# Shaping a minibinder against ribosomal protein bL17

The target is large ribosomal subunit protein bL17 from Mycoplasma mycoides subsp. mycoides SC: MSYIQKRGQNTAWRTALMRNLTTELIINESLEVTQTRAKELRRHFDHMITLAKRGDLHSRRQAASWLRDIDADKKETALQKLFNKLAKKYENRNGGYTSILKLDNRKGDNAPMVIIKLI

The starting design is a 69-residue minibinder: DESPEDDERRERRLRYYRHLYREALRFGPESPDAEARRYYLNRYRLFYRRDPTPEVRRMYLEVLREFGQ

Predicted structure:
């Protein structure tokens, strides 16, 4: 089984990046990234919230396969924070769990930068 | 004397840092995207700021050597 193609190589690191950023957004609740990354990250994060709101074992295992196994704080992992705190925070909201705020373009390459934050 | 819970958290962080280090070395040189290089450099700067241990410093310096300007 091979995913190796010109686009597949970029897809592999993009997938790794999205998994890392999704985990970091859960942990830090705020990230500075390019606008393109923020739009993609929002989709992944919204899916994680949907899994957490469902709350069953299958959903937890699915979220665990995506997130990195790192701590959100002293007493909980990112996965635990997602299912224990964020699911409750958004239990009465259907979508729109993040806001995106434009920043000045990044010096050097002029990339459009944003802050993505949990609402 | 650290608690078993503190040891486990430290091991999870180190496991993650080592995993991301392998990603950086695997993907950075092959990526046509300067954003990937910038991501790994920024990540390791933050990791070292958060965990200024000799192992994290070594990983940061190696990522700098491979991707820095």
């Amino acid at each position: 089984m091979s995913y190796i193609q010109k686009r597949g190589q970029n897809t592999a690191w993009r997938t790794a990046l999205m998994r890392n950023l999704t985990t970091e957004l859960i942990i830090n609740e705020s990230l500075e990234v390019t606008q393109t990354r923020a739009k993609e990250l929002r989709r992944h994060f919204d899916h994680m919230i949907t899994l957490a709101k469902r709350g069953d074992l299958h959903s937890r295992r699915q979220a665990a396969s995506w997130l990195r196994d790192i701590d959100a704080d002293k007493k909980e992992t990112a996965l635990q924070k997602l299912f224990n705190k964020l699911a409750k925070k958004y239990e009465n909201r259907n979508g729109g769990y993040t806001s995106i705020l434009k920043l000045d373009n990044r010096k050097g390459d002029n990339a459009p930068m944003v802050i993505i934050k949990l609402i | 004397d650290e608690s078993p819970e503190d040891d486990e958290r430290r091991e999870r962080r180190l496991r993650y840092y080592r995993h991301l280090y392998r990603e950086a070395l695997r993907f950075g040189p092959e990526s046509p995207d300067a954003e990937a290089r910038r991501y790994y450099l920024n990540r390791y700067r933050l990791f070292y700021r958060r965990d200024p241990t000799p192992e994290v410093r070594r990983m940061y310096l190696e990522v700098l050597r491979e991707f820095g300007q």

The site combines a helical surface of the target, including W13, L17, N20, E24 and R37, with a loop carrying R68, D69, I70 and D71. The binder's first helix runs from that loop toward target W13, while its connecting loop and second helix face the helical surface. All structures and outcomes here are computed, and none comes from an experiment. Each candidate alters the working design, the best so far, and is compared with it.

## The binder's loop and the helices on either side

What does S31V do in the binder's loop?

It is predicted to be tolerated, with no gain, so S31 stays. Serine and valine both only graze target W13. The pose shifts, bringing binder P32 against W13 and parting binder R38 from the similarly charged target R106, to little net effect.

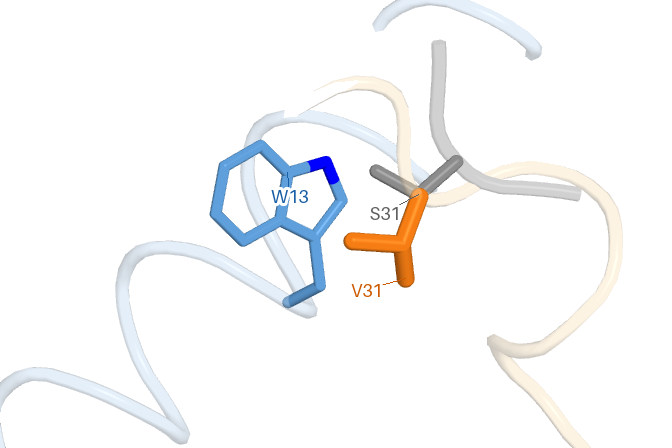
S31V beside target W13, with the old side chain gray, the new one orange and the target's residues blue. Dashes in these pictures mark polar contacts in a single prediction; the text follows the consensus of the predictions, so the two can differ.

How does the charge reversal R12E fare in the first helix?

The modelled interface deteriorates. Binder R12 rests against target D69 and forms a salt bridge with D71, whereas the glutamate candidate cannot be placed reliably. Repulsion from those aspartates is a likely cause.

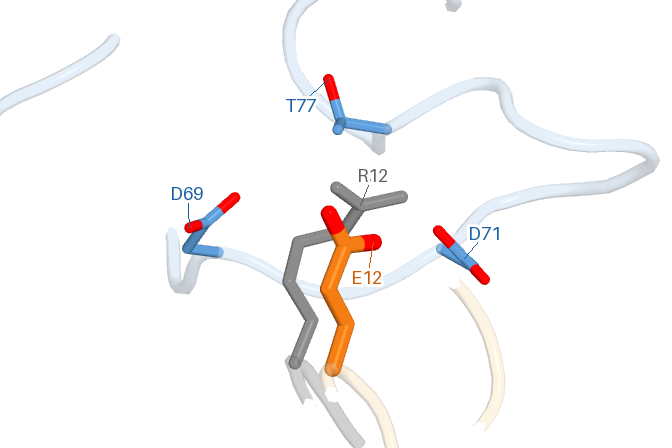
R12E with target D69, D71 and T77.

What follows from E23S, farther along that helix?

This replacement is predicted to be damaging. Binder E23 hydrogen-bonds to target N20 and pairs with the positive charge of target R68. Serine lacks both the reach and the charge, which may be why the binding pose becomes uncertain.

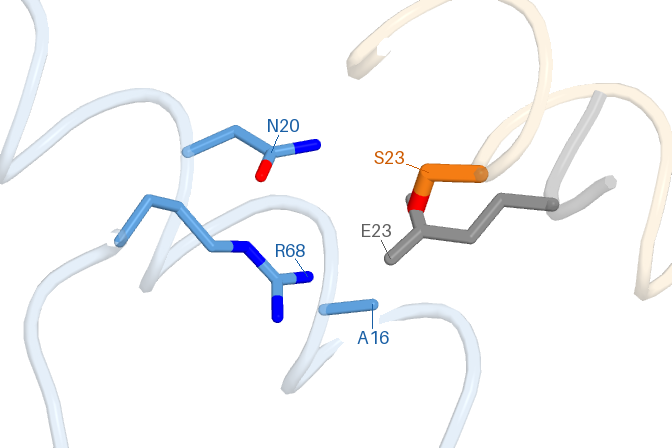
E23S with target A16, N20 and R68.

And R43Y, in the second helix?

Here the modelled interface deteriorates, and no dependable pose emerges. Binder R43 lies against target E24 in a salt bridge, an interaction that neutral tyrosine cannot reproduce.

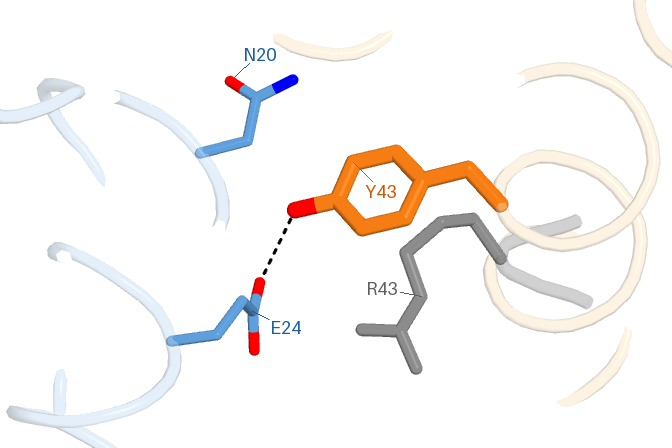
R43Y with target N20 and E24.

What happens when Y16D puts a small acid in the first helix?

The change is predicted to be damaging. Binder Y16 spans both parts of the site, hydrogen-bonding to target E24 while leaning on R68 and I70. With aspartate the binder has no trustworthy placement, plausibly because the ring's packing is gone.

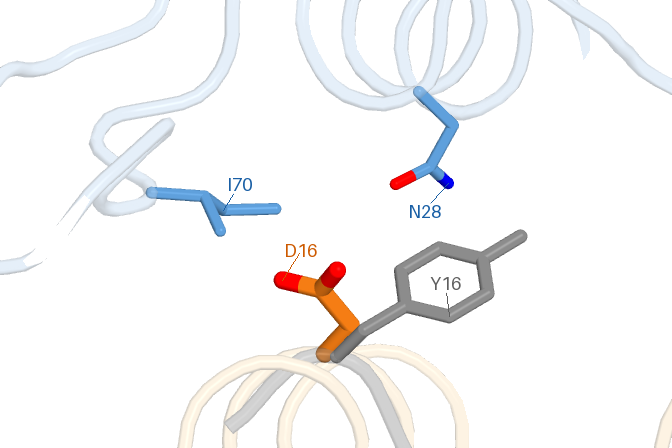
Y16D with target N28 and I70, the old binder overlaid on the new pose.

Back in the binder's loop, what is the effect of D33Y?

The modelled interface holds about level, and D33 stays. The aspartate touches target W13 and forms a salt bridge with R37; tyrosine meets target N10 instead, and binder Y39 loses touch with target L21. The new packing may offset the losses.

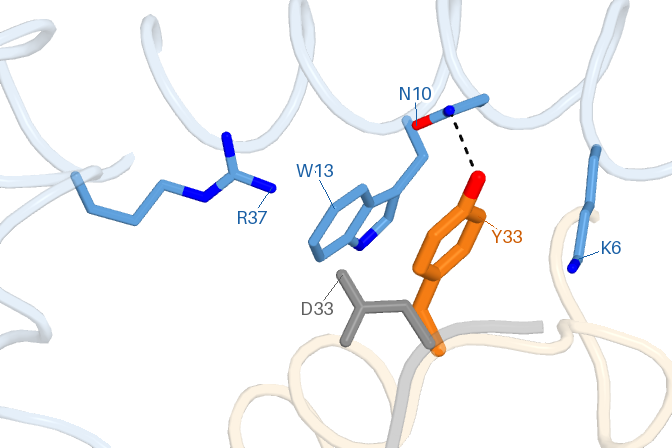
D33Y with target K6, N10, W13 and R37.

How does a long, positive side chain fare in Y16R?

The modelled interface deteriorates. No reliable arrangement replaces the tyrosine's contacts with target E24, R68 and I70. Since both charges fare poorly, this position probably prefers a neutral ring.

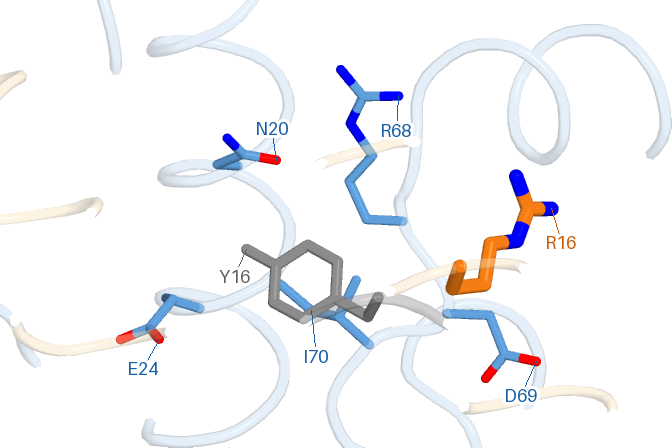
Y16R with target N20, E24, R68, D69 and I70.

What about reversing a charge with E23K?

It is predicted to be damaging, and the pose is left in doubt. Lysine would confront target R68 with a like charge. Neutral serine also fares poorly, so loss of the glutamate's salt bridge is a plausible shared cause.

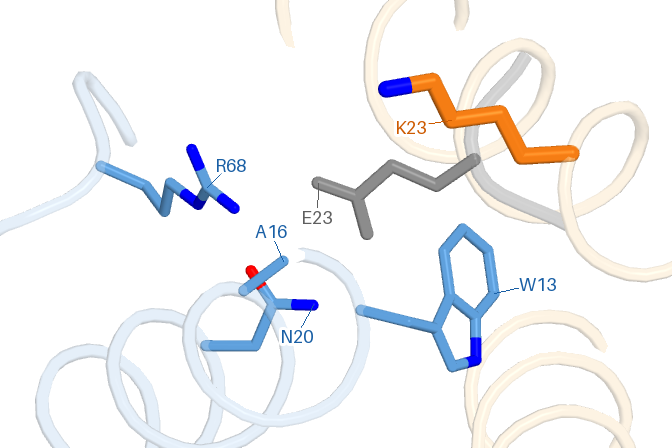
E23K with target W13, A16, N20 and R68.

What does shortening a side chain through R43S do?

The modelled interface deteriorates, with no convincing placement for the binder. Small serine and bulky tyrosine both forfeit the salt bridge to target E24, suggesting that the positive charge is what matters.

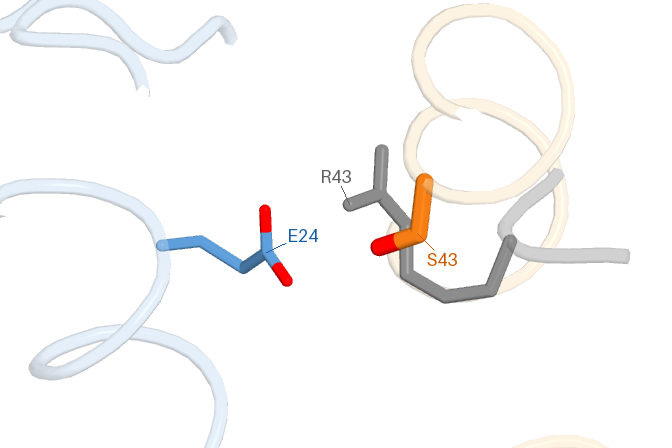
R43S with target E24.

## Around target W13 and the R68 to K74 stretch

How does P32M affect the binder's loop?

The modelled interface improves greatly, and M32 enters the working design. Proline has no consistent contact with the target, whereas methionine settles against W13. As the pose shifts, binder S31 gains a backbone hydrogen bond to W13, binder E23 meets target A16, and binder R38 leaves target R106. Both the flexible hydrophobic side chain and release from proline's backbone constraint may contribute.

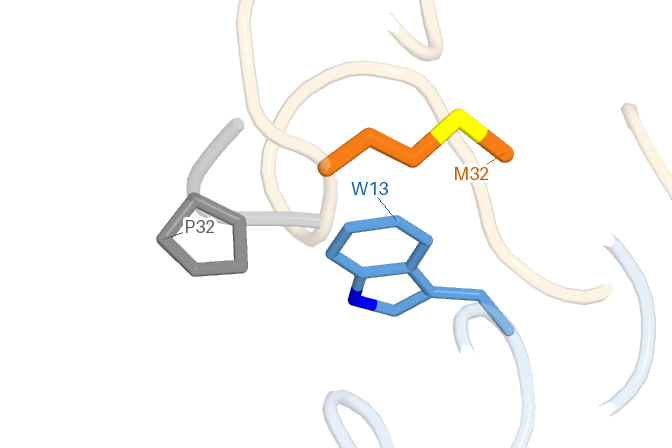
P32M with target W13, the old binder overlaid on the new pose.

What comes of H19Q in the first helix?

It is predicted to be highly advantageous and is carried forward. Histidine hydrogen-bonds to target R68, which glutamine scarcely reaches. Binder R12 gains packing against target I70 and D71, while binder E23 loses its contacts with target A16 and N20. The helix may sit better against the target's loop, though these exchanges do not clearly explain so large a gain.

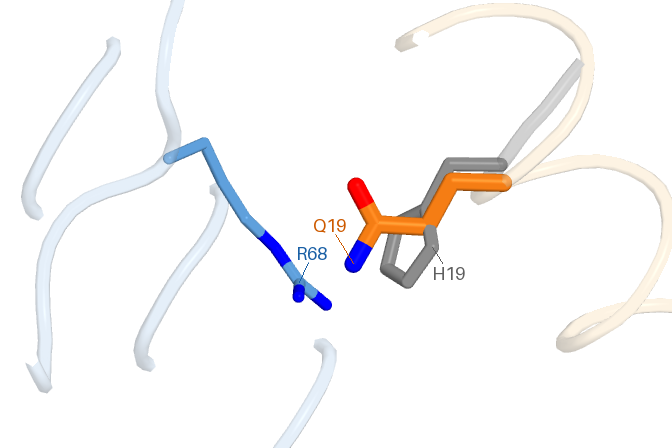
H19Q with target R68.

Does R26T, late in the first helix, make a difference?

The modelled interface is essentially unchanged, so the working design keeps R26. Either side chain only brushes target Q9, which suggests a peripheral position.

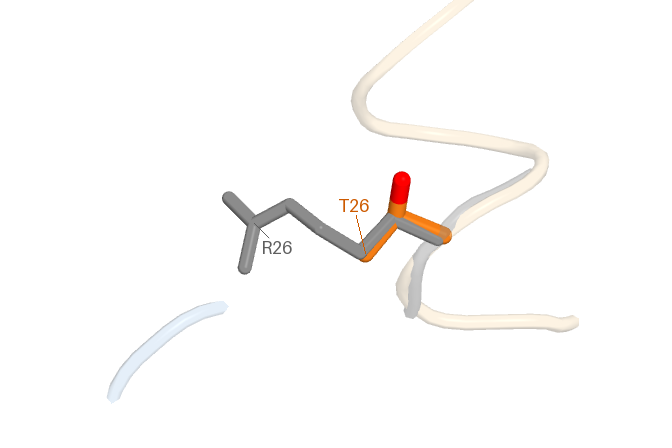
R26T, with no target residue near enough to be drawn.

What about R9M, early in the same helix?

This one is predicted to be damaging. Methionine preserves the packing against target D71 and K74, but cannot donate the arginine's hydrogen bond to the K74 backbone. That polar link appears to matter.

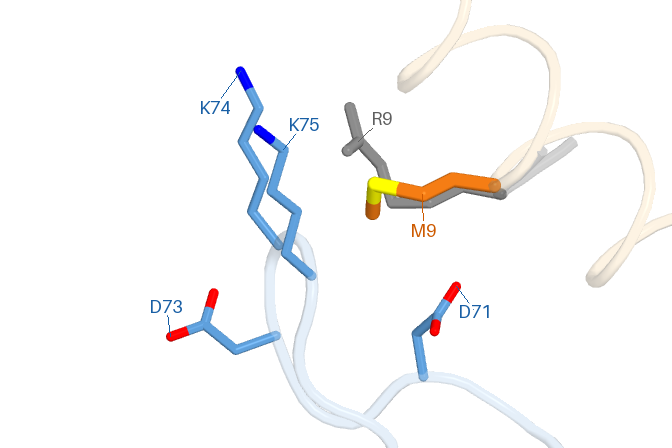
R9M with target D71, D73, K74 and K75.

How does the second helix respond to A36V?

The modelled interface deteriorates sharply. Valine touches target W13 just as alanine does, but binder M32 and D33 both lose their packing on that ring. The branched side chain probably crowds a spot where alanine lets its neighbours approach.

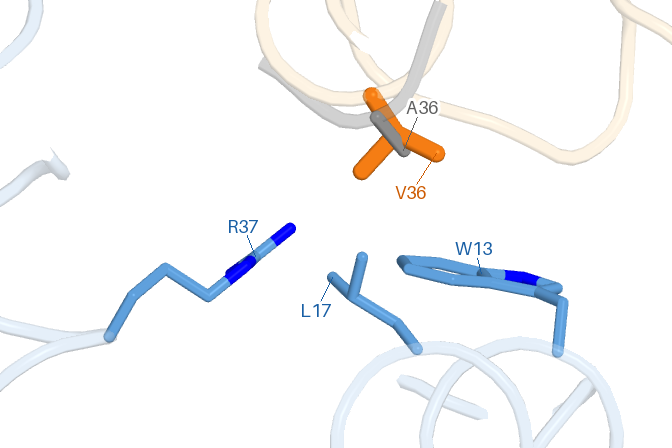
A36V with target W13, L17 and R37.

What if M32W places an aromatic ring in the binder's loop?

The replacement is predicted to be severely damaging. Tryptophan still lies against target W13, but binder F27 loses contact with target A16. A large, rigid ring may fit less well than pliable methionine, although the contacts explain little of the size of the drop.

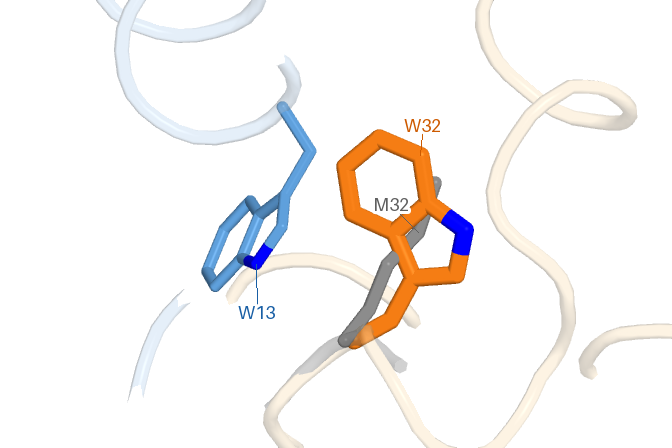
M32W with target W13.

## The target's acidic patches

What does enlarging a ring with Y39W do in the second helix?

The modelled interface improves, and W39 joins the working design. Like tyrosine, tryptophan rests on target L17 and E24 and hydrogen-bonds to E24, but it trades contact with target L21 for N20. Its broader ring may cover this partly hydrophobic surface better while still offering a hydrogen-bond donor.

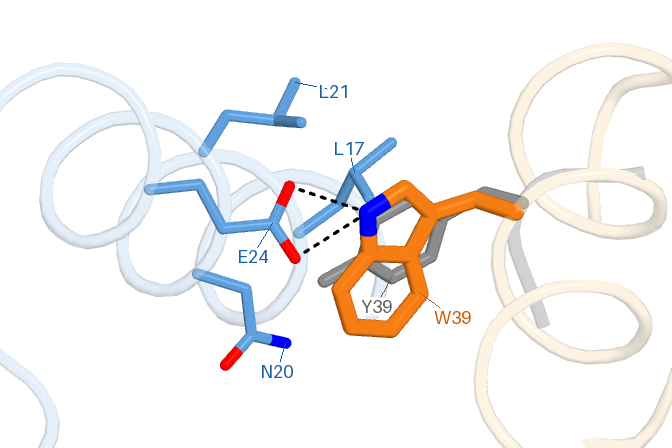
Y39W with target L17, N20, L21 and E24.

How does R12Y fare in the first helix?

It is predicted to be strongly damaging. Tyrosine touches target D69 and D71, but the arginine's salt bridges to both vanish, along with its packing on target I70 and T77. Binder R9 also lets go of target K74, and binder Y16 loses a hydrogen bond to target N20, although binder W39 gains target L21. Together with R12E, this points to a need for positive charge.

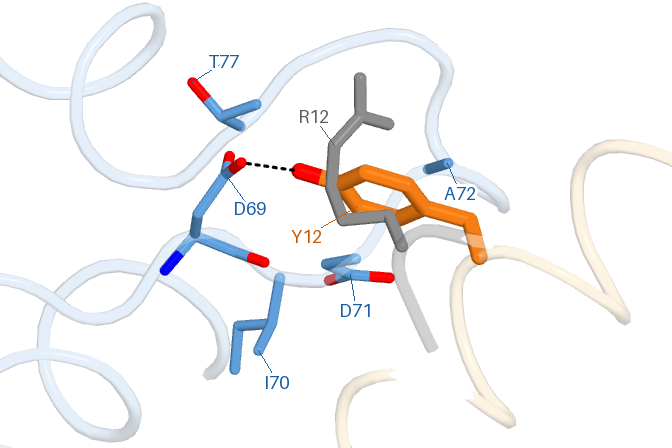
R12Y with target D69, I70, D71, A72 and T77.

## The whole interface

The best design combines P32M+H19Q+Y39W, and its modelled interface is confidently placed and greatly improved over the start: DESPEDDERRERRLRYYRQLYREALRFGPESMDAEARRWYLNRYRLFYRRDPTPEVRRMYLEVLREFGQ

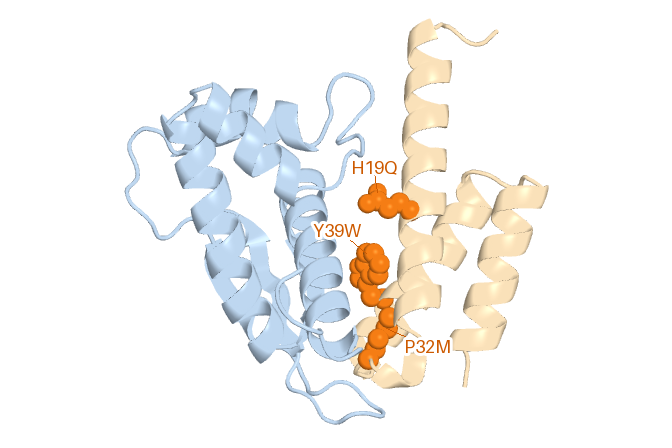
The final complex, with the target pale blue, the binder pale orange and the side chains that differ from the start as orange spheres.

What does this target want from a binder?

Around target W13, the predictions favor close hydrophobic packing: a flexible methionine at binder position 32 and a small alanine at 36, with binder F27 alongside. They also favor tryptophan at binder position 39, over target L17, N20 and E24, and tyrosine at 16, linking the target's helical surface to its loop. At binder position 19, glutamine is preferred to histidine despite little direct contact.

Elsewhere the predictions favor complementary charges and polar links: binder R12 facing target D69 and D71, binder E23 facing target R68, binder R43 facing target E24, and binder R9 reaching the backbone of target K74. Binder positions 26, 31 and 33 each accept the one alternative tried. The changes to avoid, on these predictions, are removing or reversing the paired charges, giving up the hydrogen bond from binder R9, putting a charge in place of binder Y16, and adding bulk beyond methionine at 32 or alanine at 36.